Tuning a nanobody against a LysM domain-containing protein

The target is a LysM domain-containing protein from Gammaproteobacteria.

Target sequence: MQNSNTSQQKISHIVKSGDTLWDIARKYKISTKQLAKWNGMAPGDMLHPGKTLVVWQESGVTSGVTKKLTYTVRNGDSLSLIASKFNVKVSDIGKWNSLNTKRYLQPGQKLKLYVDVTRLNASS

Starting nanobody: QVQLVESGGGLVRTGGSLRLSCAASGSTDDPKNTKWYRQAPGLQREWIATILFNGKTGYASSVEGRFTGSRENEETVYLYLNNLEPEDTAVYYCEVQLELNMEAYWGQGTQVTVSS

Here is the predicted structure of the unmutated complex.
């Protein structure tokens, strides 16, 4: 479901030679699944040069500085707590680590997090 | 930590065939997309093939029907070059993308030389 009641920019991306859905999703900081869904495609579909893809992006989102962190799970952690601590989505943590978001974490387990360091200082 | 090694290049006559490989050692089991590019002397680097994590392939029109890519496993992709022509002479590069990849990983390239 699109977030249609917020400021969203429609971007028309023309597929270049060699583009994959992963390239475009990474460029616009969106999930491959969402990009594919907006365009009536599956995440594993091949892109052909010259095709135009629709990308929806929230206005004002800053995505300039993303840092990979390795976080060691502590006793009492949950994905929700970790997501809140690093200002990321639970679904993203699951994606980055191939996890079922409803499973308990093991203390000492290492998680890959991709954190926008500019958002760690946000009041949200 | 990901190390890319291209191999399989060499000297071959017109009409010949080669098999290139792209091995992404030290990588995780995460899904990977692999792309092939080539660059002839004095020309821009040209995309020629993509092999997706699920094995689907796409090709540039210049090589379609002659080149075939396949995924051997999560680490290794092959590119079969058939019916080679002198115009296919170039350094061939692979690029590997991890699903969580913030940057592409590139190999050093492998030289393909097609003689008449």
């Amino acid at each position: 479901m699109q977030n249609s009641n917020t400021s969203q920019q429609k971007i028309s991306h023309i597929v270049k030679s060699g583009d994959t859905l992963w390239d475009i999703a990474r460029k616009y900081k969106i999930s491959t699944k969402q990009l594919a869904k907006w365009n009536g495609m599956a995440p594993g579909d091949m892109l052909h040069p010259g095709k135009t893809l629709v990308v929806w992006q929230e206005s004002g989102v800053t995505s300039g500085v993303t840092k990979k962190l390795t976080y060691t799970v502590r006793n009492g952690d949950s994905l929700s707590l970790i997501a809140s601590k690093f200002n990321v989505k639970v679904s993203d943590i699951g994606k980055w680590n191939s996890l079922n978001t409803k499973r308990y974490l093991q203390p000492g387990q290492k998680l890959k997090l991709y954190v926008d360091v500019t958002r760690l200082n946000a009041s949200s | 930590q990901v190390q890319l090694v291209e191999s399989g290049g060499g000297l071959v006559r017109t009409g010949g065939s080669l098999r290139l490989s792209c091995a992404a050692s030290g990588s995780t089991d995460d899904p990977k997309n692999t792309k092939w590019y080539r660059q002839a002397p004095g020309l821009q680097r040209e995309w020629i093939a993509t092999i997706l994590f699920n094995g689907k392939t796409g090709y540039a029109s210049s090589v379609e029907g002659r080149f075939t890519g396949s995924r051997e496993n999560e680490e290794t992709v092959y590119l079969y070059l058939n019916n080679l022509e002198p115009e296919d002479t170039a350094v061939y590069y692979c690029e590997v993308q991890l699903e969580l990849n913030m940057e592409a990983y590139w190999g050093q390239g492998t030289q393909v030389t097609v003689s008449s």

The target site combines helix residues Trp22, Asp23, Arg26 and Thr32 with loops carrying Ser17, Gly18, Thr20, Pro43 through Met46, and Pro49. The binder meets it with its three variable loops, CDR1 to CDR3, and framework Trp47. Numbering is sequential along each chain and follows no antibody scheme. All structures and outcomes here come from computation, not experiment. Each mutant is made from and compared with the current lead, initially the starting nanobody.

1. The binder changes Asn33 to Gln, Leu52 to Gln and Leu100 to Ile. Asn33 in CDR1 rests against target Trp22, Leu52 in CDR2 covers target Thr20 and Met46, and Leu100 in CDR3 has no regular partner. Would you expect these mutations to loosen the predicted hold? Yes, it loosens greatly. No reliable binding pose emerges. A polar amide may suit Met46 poorly, but the three effects cannot be separated.

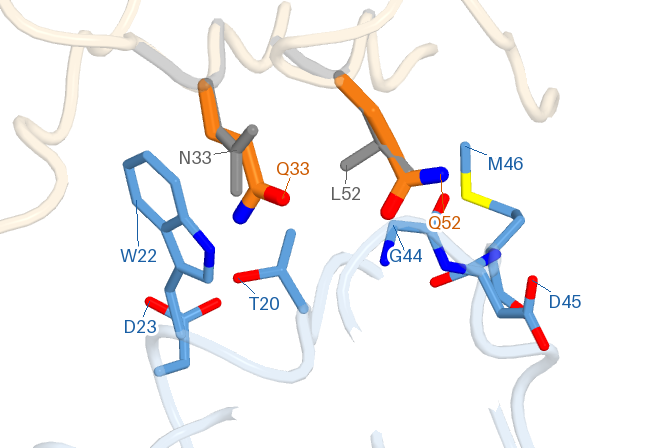
Leu52 to Gln and Asn33 to Gln are overlaid on the earlier pose, old side chains gray and new orange, with target Thr20, Trp22 and Met46 among the blue residues. Throughout, dashed lines are the polar contacts of just the one model drawn; the text follows the consensus of the predictions, so the two can differ.

2. Asn54 to Gln lengthens a CDR2 side chain that hydrogen-bonds to the backbone of target Gly44. Is this mutant predicted to bind better than the current lead, worse, or the same? Worse. Gln54 only grazes Gly44. Both residues carry an amide, so the bond probably depends on the shorter reach of asparagine.

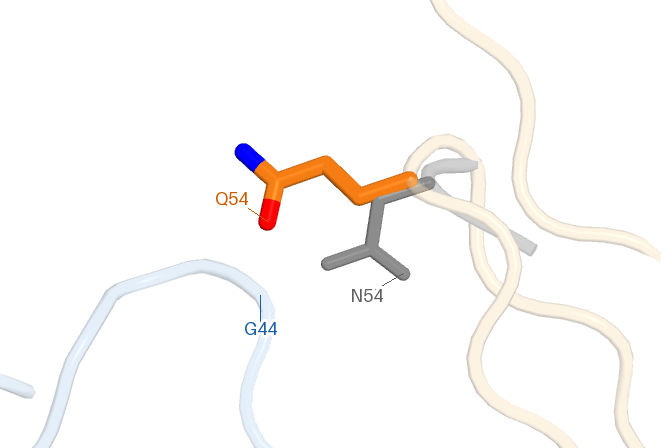
Asn54 to Gln is shown beside target Gly44.

3. This mutant combines Asn33 to Ser, Leu52 to Phe and Phe53 to Ile. Asn33 touches target Trp22, Leu52 meets Thr20 and Met46, and Phe53 in CDR2 lies against Trp22, Pro43 and Gly44. Is predicted binding preserved, improved or reduced? Sharply reduced. The binder cannot be placed with confidence, perhaps because reshaping these side chains together spoils the fit.

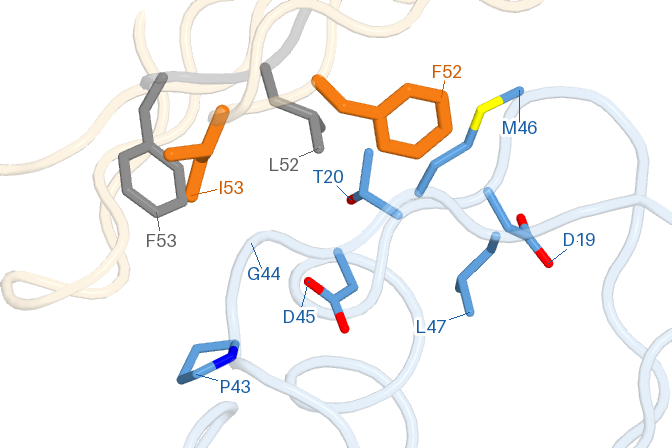
Leu52 to Phe and Phe53 to Ile appear with target Thr20, Pro43, Gly44 and Met46.

4. Next come Asp30 to Ser, Asn33 to Gly and Lys56 to Leu. Asp30 in CDR1 has no stable contact, Asn33 touches target Trp22, and Lys56 in CDR2 forms a salt bridge with target Asp45. What is the expected effect on binding? A large decline. Gly33 leaves Trp22, and Leu56 merely brushes target Gly44 and Met46. Binder Thr50 and Phe53 also lose packing, though CDR3 gains contact with Trp22. The missing charge pair and lost packing may both contribute.

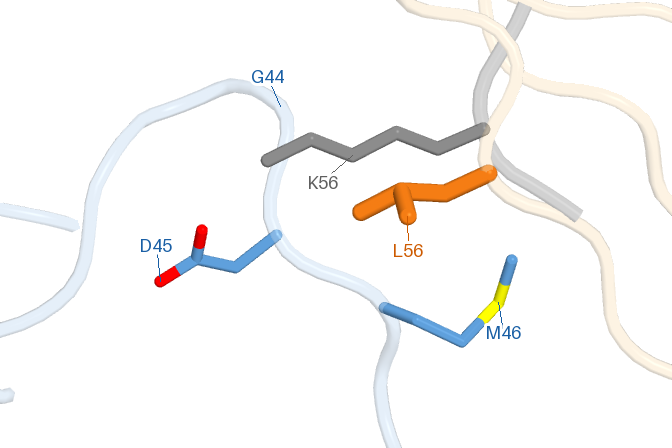
Lys56 to Leu is shown with target Gly44, Asp45 and Met46.

5. Take Asn54 to Asp, Gly58 to Ala and Leu100 to Phe. Asn54 bonds to target Gly44, Gly58 in CDR2 skims target Met46, and Leu100 lacks a steady partner. Does predicted binding improve on the current lead? No, it falls steeply, leaving no trustworthy pose. Aspartate cannot donate a hydrogen bond as asparagine does, which is one possible cause.

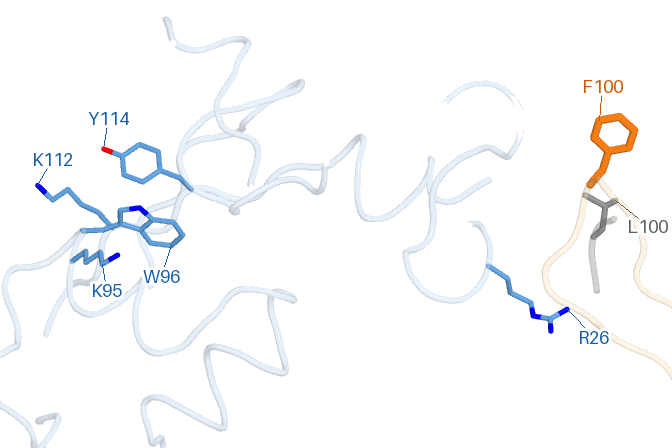
Leu100 to Phe appears with target Arg26, Trp96 and Tyr114.

6. Phe53 to Arg replaces the CDR2 ring lying against target Trp22, Pro43 and Gly44. What would you expect? Expect roughly unchanged binding, so the current lead stays. Arg53 lightly touches Pro43 and Gly44, and binder Asn33 and Thr50 lose packing. New hydrogen bonds, from the binder's Leu98 backbone to Trp22 and from its Glu99 to target Thr32, may compensate.

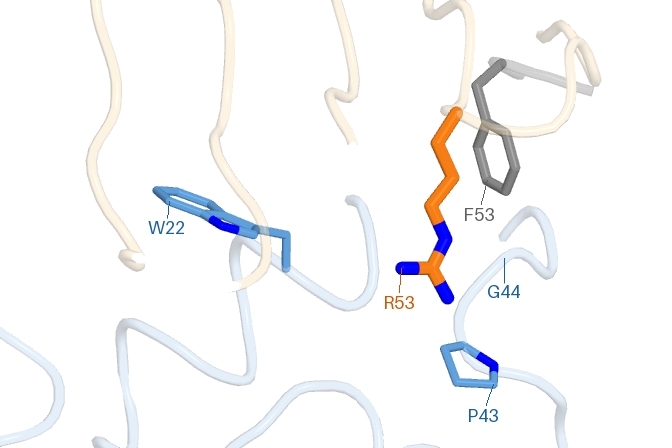
Phe53 to Arg is shown with target Trp22, Pro43 and Gly44.

7. CDR3 receives Gln97 to Leu and Glu103 to His. Gln97 hydrogen-bonds to target Asp23, while Glu103 makes no lasting contact. Would you expect the modelled hold to loosen? No, it tightens, and this mutant becomes the current lead. Leu97 nestles against target Trp22 and Arg26, binder Met102 also meets Trp22, and His103 stays unengaged. The added packing plausibly outweighs both the lost bond and binder Glu95's approach to the like-charged Asp23, although neither mutation is tested alone.

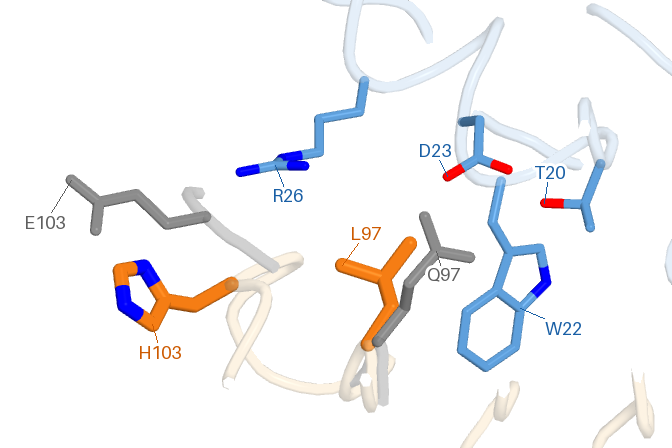
Gln97 to Leu and Glu103 to His appear with target Trp22, Asp23 and Arg26.

8. Leu97 to His puts a polar ring where the binder's leucine meets target Trp22 and Arg26. Is predicted binding better, worse or the same? Better, and His97 is carried forward. It makes only glancing contact with Trp22, Asp23 and Arg26, but the pose shifts. The binder's Leu98 backbone now bonds to Arg26, and its Glu99 gains a hydrogen bond to target Thr32 and a salt bridge to target Lys67. The benefit probably comes through these neighbours.

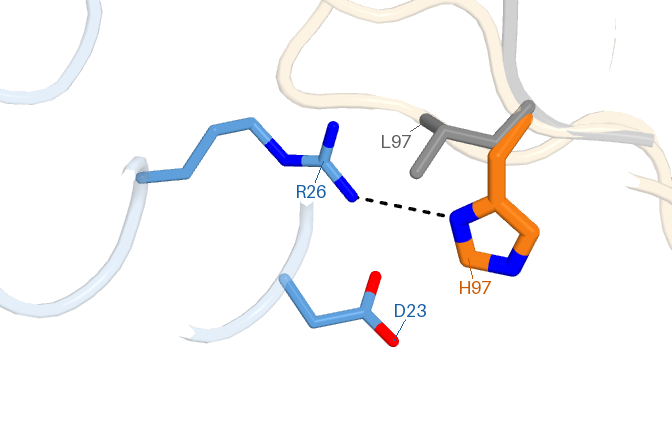
Leu97 to His is shown near target Asp23 and Arg26, with the old binder overlaid on the new pose.

9. Glu99 to Thr shortens and neutralises a CDR3 residue that touches target Trp22, hydrogen-bonds to Arg26 and Thr32, and pairs with Lys67. Is computed binding preserved, improved or reduced? Greatly reduced. In a shifted pose, Thr99 rests on Trp22 and bonds to it through its backbone, but the other partners are gone, as is binder Leu98's bond to Arg26. Glutamate's reach and charge likely help position the loop.

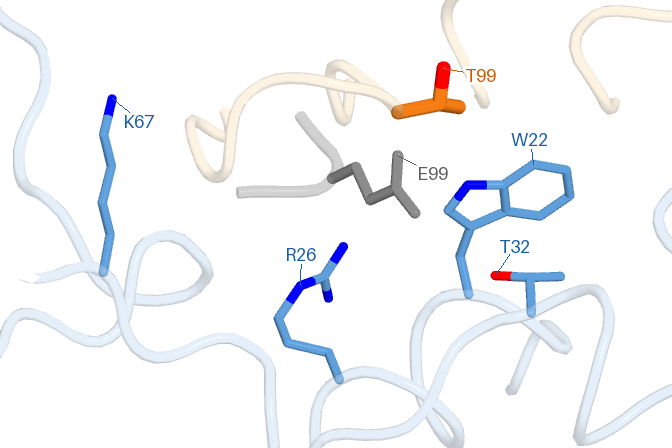
Glu99 to Thr appears with target Trp22, Arg26, Thr32 and Lys67.

10. Consider Lys35 to Gln with Thr57 to Phe. Lys35 in CDR1 bonds to the target's Gly18 backbone and forms a salt bridge with Asp23, while Thr57 in CDR2 grazes target Met46. What is the expected effect? Binding is expected to diminish greatly. No dependable pose is found. Losing the positive charge beside Asp23 is a likely cause, though the bulky Phe57 could also interfere.

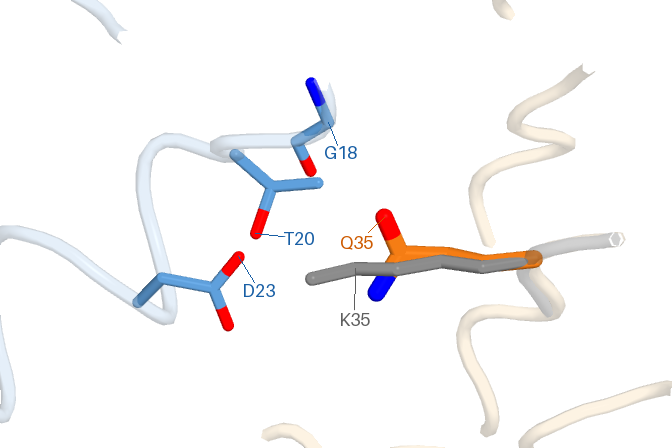
Lys35 to Gln is overlaid on the earlier pose beside target Gly18, Thr20 and Asp23.

11. Ser27 to Met in CDR1 accompanies His103 to Phe in CDR3. Ser27 just reaches target Thr72, and His103 has no regular partner. Does predicted binding improve? No, it is on a par, and neither mutation is kept. Neither new side chain engages the target, which may explain the tolerance, although binder Asn101 loses contact with target Lys85.

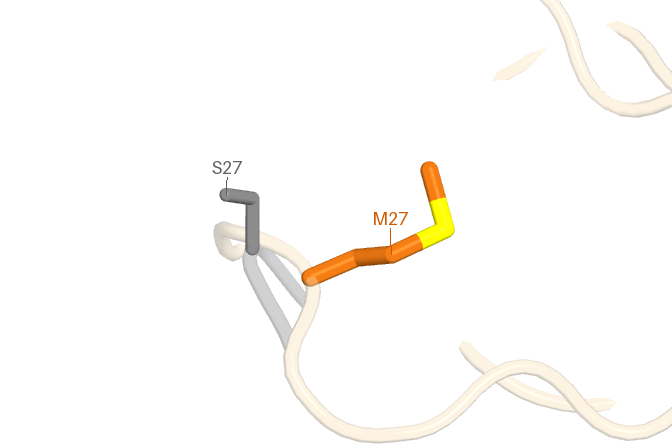
Ser27 to Met is shown with the old binder overlaid on the new pose and no target residue close enough to draw.

12. CDR3 now takes His97 to Gln and Asn101 to Asp. His97 brushes target Trp22, Asp23 and Arg26, and Asn101 leans on target Lys85. What would you expect? Expect weaker binding. Gln97 regains its hydrogen bond to Asp23, and the Asp101 backbone bonds to Arg26, so the new contacts do not explain the decline. It fits the earlier hint that glutamine is less suitable at 97, but Asp101 may share responsibility.

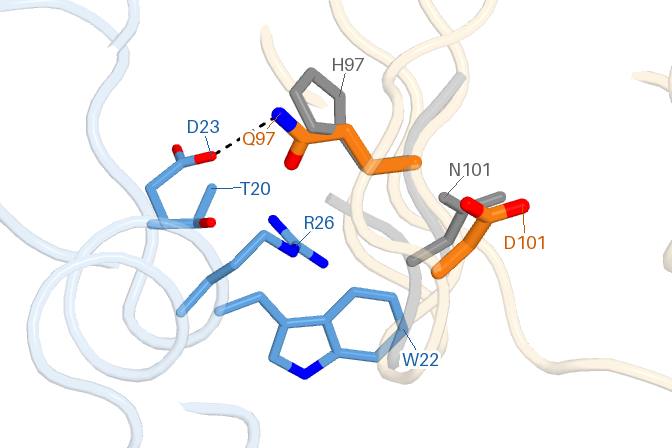
His97 to Gln and Asn101 to Asp appear near target Trp22, Asp23 and Arg26, with the old binder overlaid on the new pose.

13. This mutant pairs Asn33 to Phe with Leu100 to Ile. Asn33 touches target Trp22, and in the current lead Leu100 sits against target Lys67, Leu69, Val117 and Leu120. Would you expect the predicted hold to loosen? Yes, by a wide margin. Phe33 contacts target Thr20 and Trp22, but the pose moves, Ile100 disengages, and binder Glu99 loses Trp22 and Lys67. The large ring may displace CDR3, or isoleucine's branching may fit poorly.

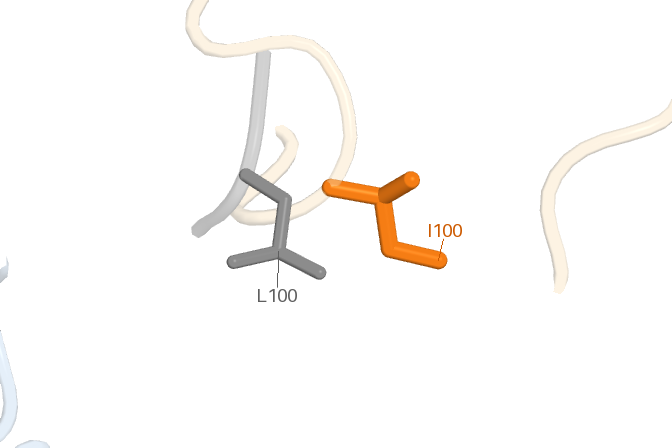
Leu100 to Ile is shown with the old binder overlaid on the new pose and no target residue within drawing range.

14. The mutations are Leu52 to Met, Thr57 to Ser and Tyr105 to Met. Leu52 covers target Thr20 and Met46, Thr57 skims Met46, and Tyr105 in CDR3 grazes target Arg74. Is modelled binding better, worse or the same? Worse. Met52 trades Thr20 for target Gly44, Ser57 still skims Met46, and Met105 has no steady partner. The shifted pose gains some packing but draws binder Asn33 and Phe53 off target Trp22. Leucine's shape may seat CDR2 better, though its effect is not isolated.

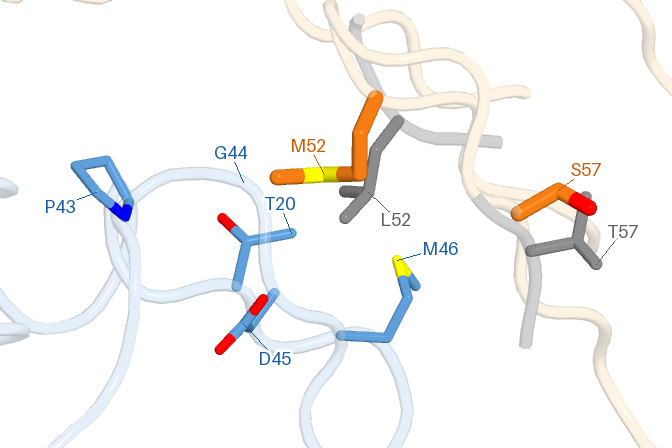
Leu52 to Met and Thr57 to Ser appear with target Thr20, Gly44 and Met46.

15. Gly58 to Tyr comes with His103 to Thr. Gly58 lies at the edge of target Met46, and His103 makes no stable contact. Is predicted binding preserved, improved or reduced? Much reduced. Tyr58 presses on Met46 and bonds to the target's Asp19 backbone, while Thr103 brushes target Trp22 and Arg26. However, the pose changes and binder Thr50 and Leu52 lose Met46, suggesting that tyrosine gains its contacts at its neighbours' expense.

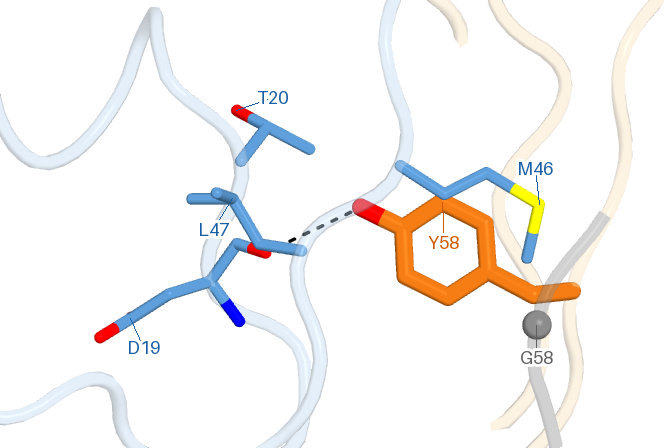
Gly58 to Tyr is shown with target Asp19, Thr20, Met46 and Leu47.

16. Each loop changes: Lys32 to Tyr, Gly55 to Asn and Met102 to Glu. Lys32 grazes target Trp22, Gly55 has no regular partner, and Met102 rests on target Asn121 and Ser124. What is the expected effect? Binding is expected to strengthen, and all three mutations are kept. Tyr32 still grazes Trp22, Asn55 stays unengaged, and Glu102 just reaches target Arg26. As the pose shifts, binder His97 settles against Arg26 and the Asn101 backbone bonds to it, while Glu99 loses target Lys67 and Leu100 loses Lys67 and Leu69. An acid near Arg26 may draw CDR3 around it, but no single mutation can be credited.

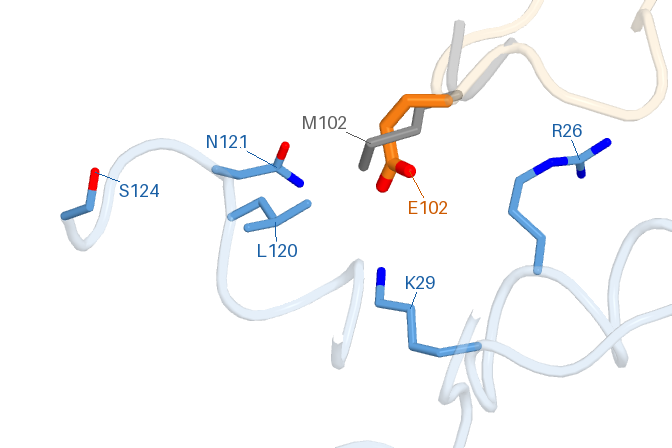
Met102 to Glu appears with target Arg26, Lys29, Asn121 and Ser124.

This last mutant is the best design overall, predicted to bind far better than the start and with a confidently modelled interface. It carries Lys32 to Tyr, Gly55 to Asn, Gln97 to His, Met102 to Glu and Glu103 to His.

Final sequence: QVQLVESGGGLVRTGGSLRLSCAASGSTDDPYNTKWYRQAPGLQREWIATILFNNKTGYASSVEGRFTGSRENEETVYLYLNNLEPEDTAVYYCEVHLELNEHAYWGQGTQVTVSS

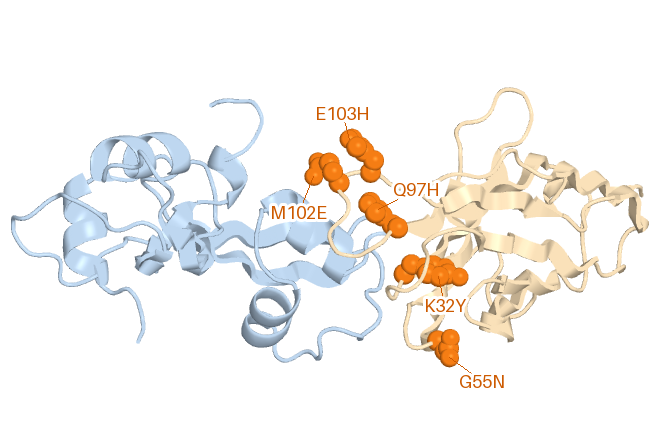
The final complex shows the target in pale blue, the binder in pale orange, and side chains that differ from the start as orange spheres.

The predictions favor a binder that answers target Asp23 and Asp45 with positive charges at Lys35 and Lys56. They favor close packing on the target's loops, with binder Trp47 on Ser17 and Gly18, and Thr50 and Leu52 on Met46. Short amides suit position 54, which bonds to target Gly44, and apparently position 33, beside target Trp22. Binder Phe53 also meets Trp22, though arginine is tolerated there. In CDR3, the preference is for histidine at 97, glutamate at 99 reaching target Thr32, and a backbone that bonds to target Arg26 through positions 98, 99 and 101.

Single mutations argue against lengthening Asn54 or replacing Glu99 with a short, neutral residue. Less certainly, combined mutations argue against neutralising either lysine, replacing Asn33 or Leu52, or adding bulk at Gly58. A new contact is worth judging by what happens to its neighbours, since several mutants gain one and still lose predicted binding.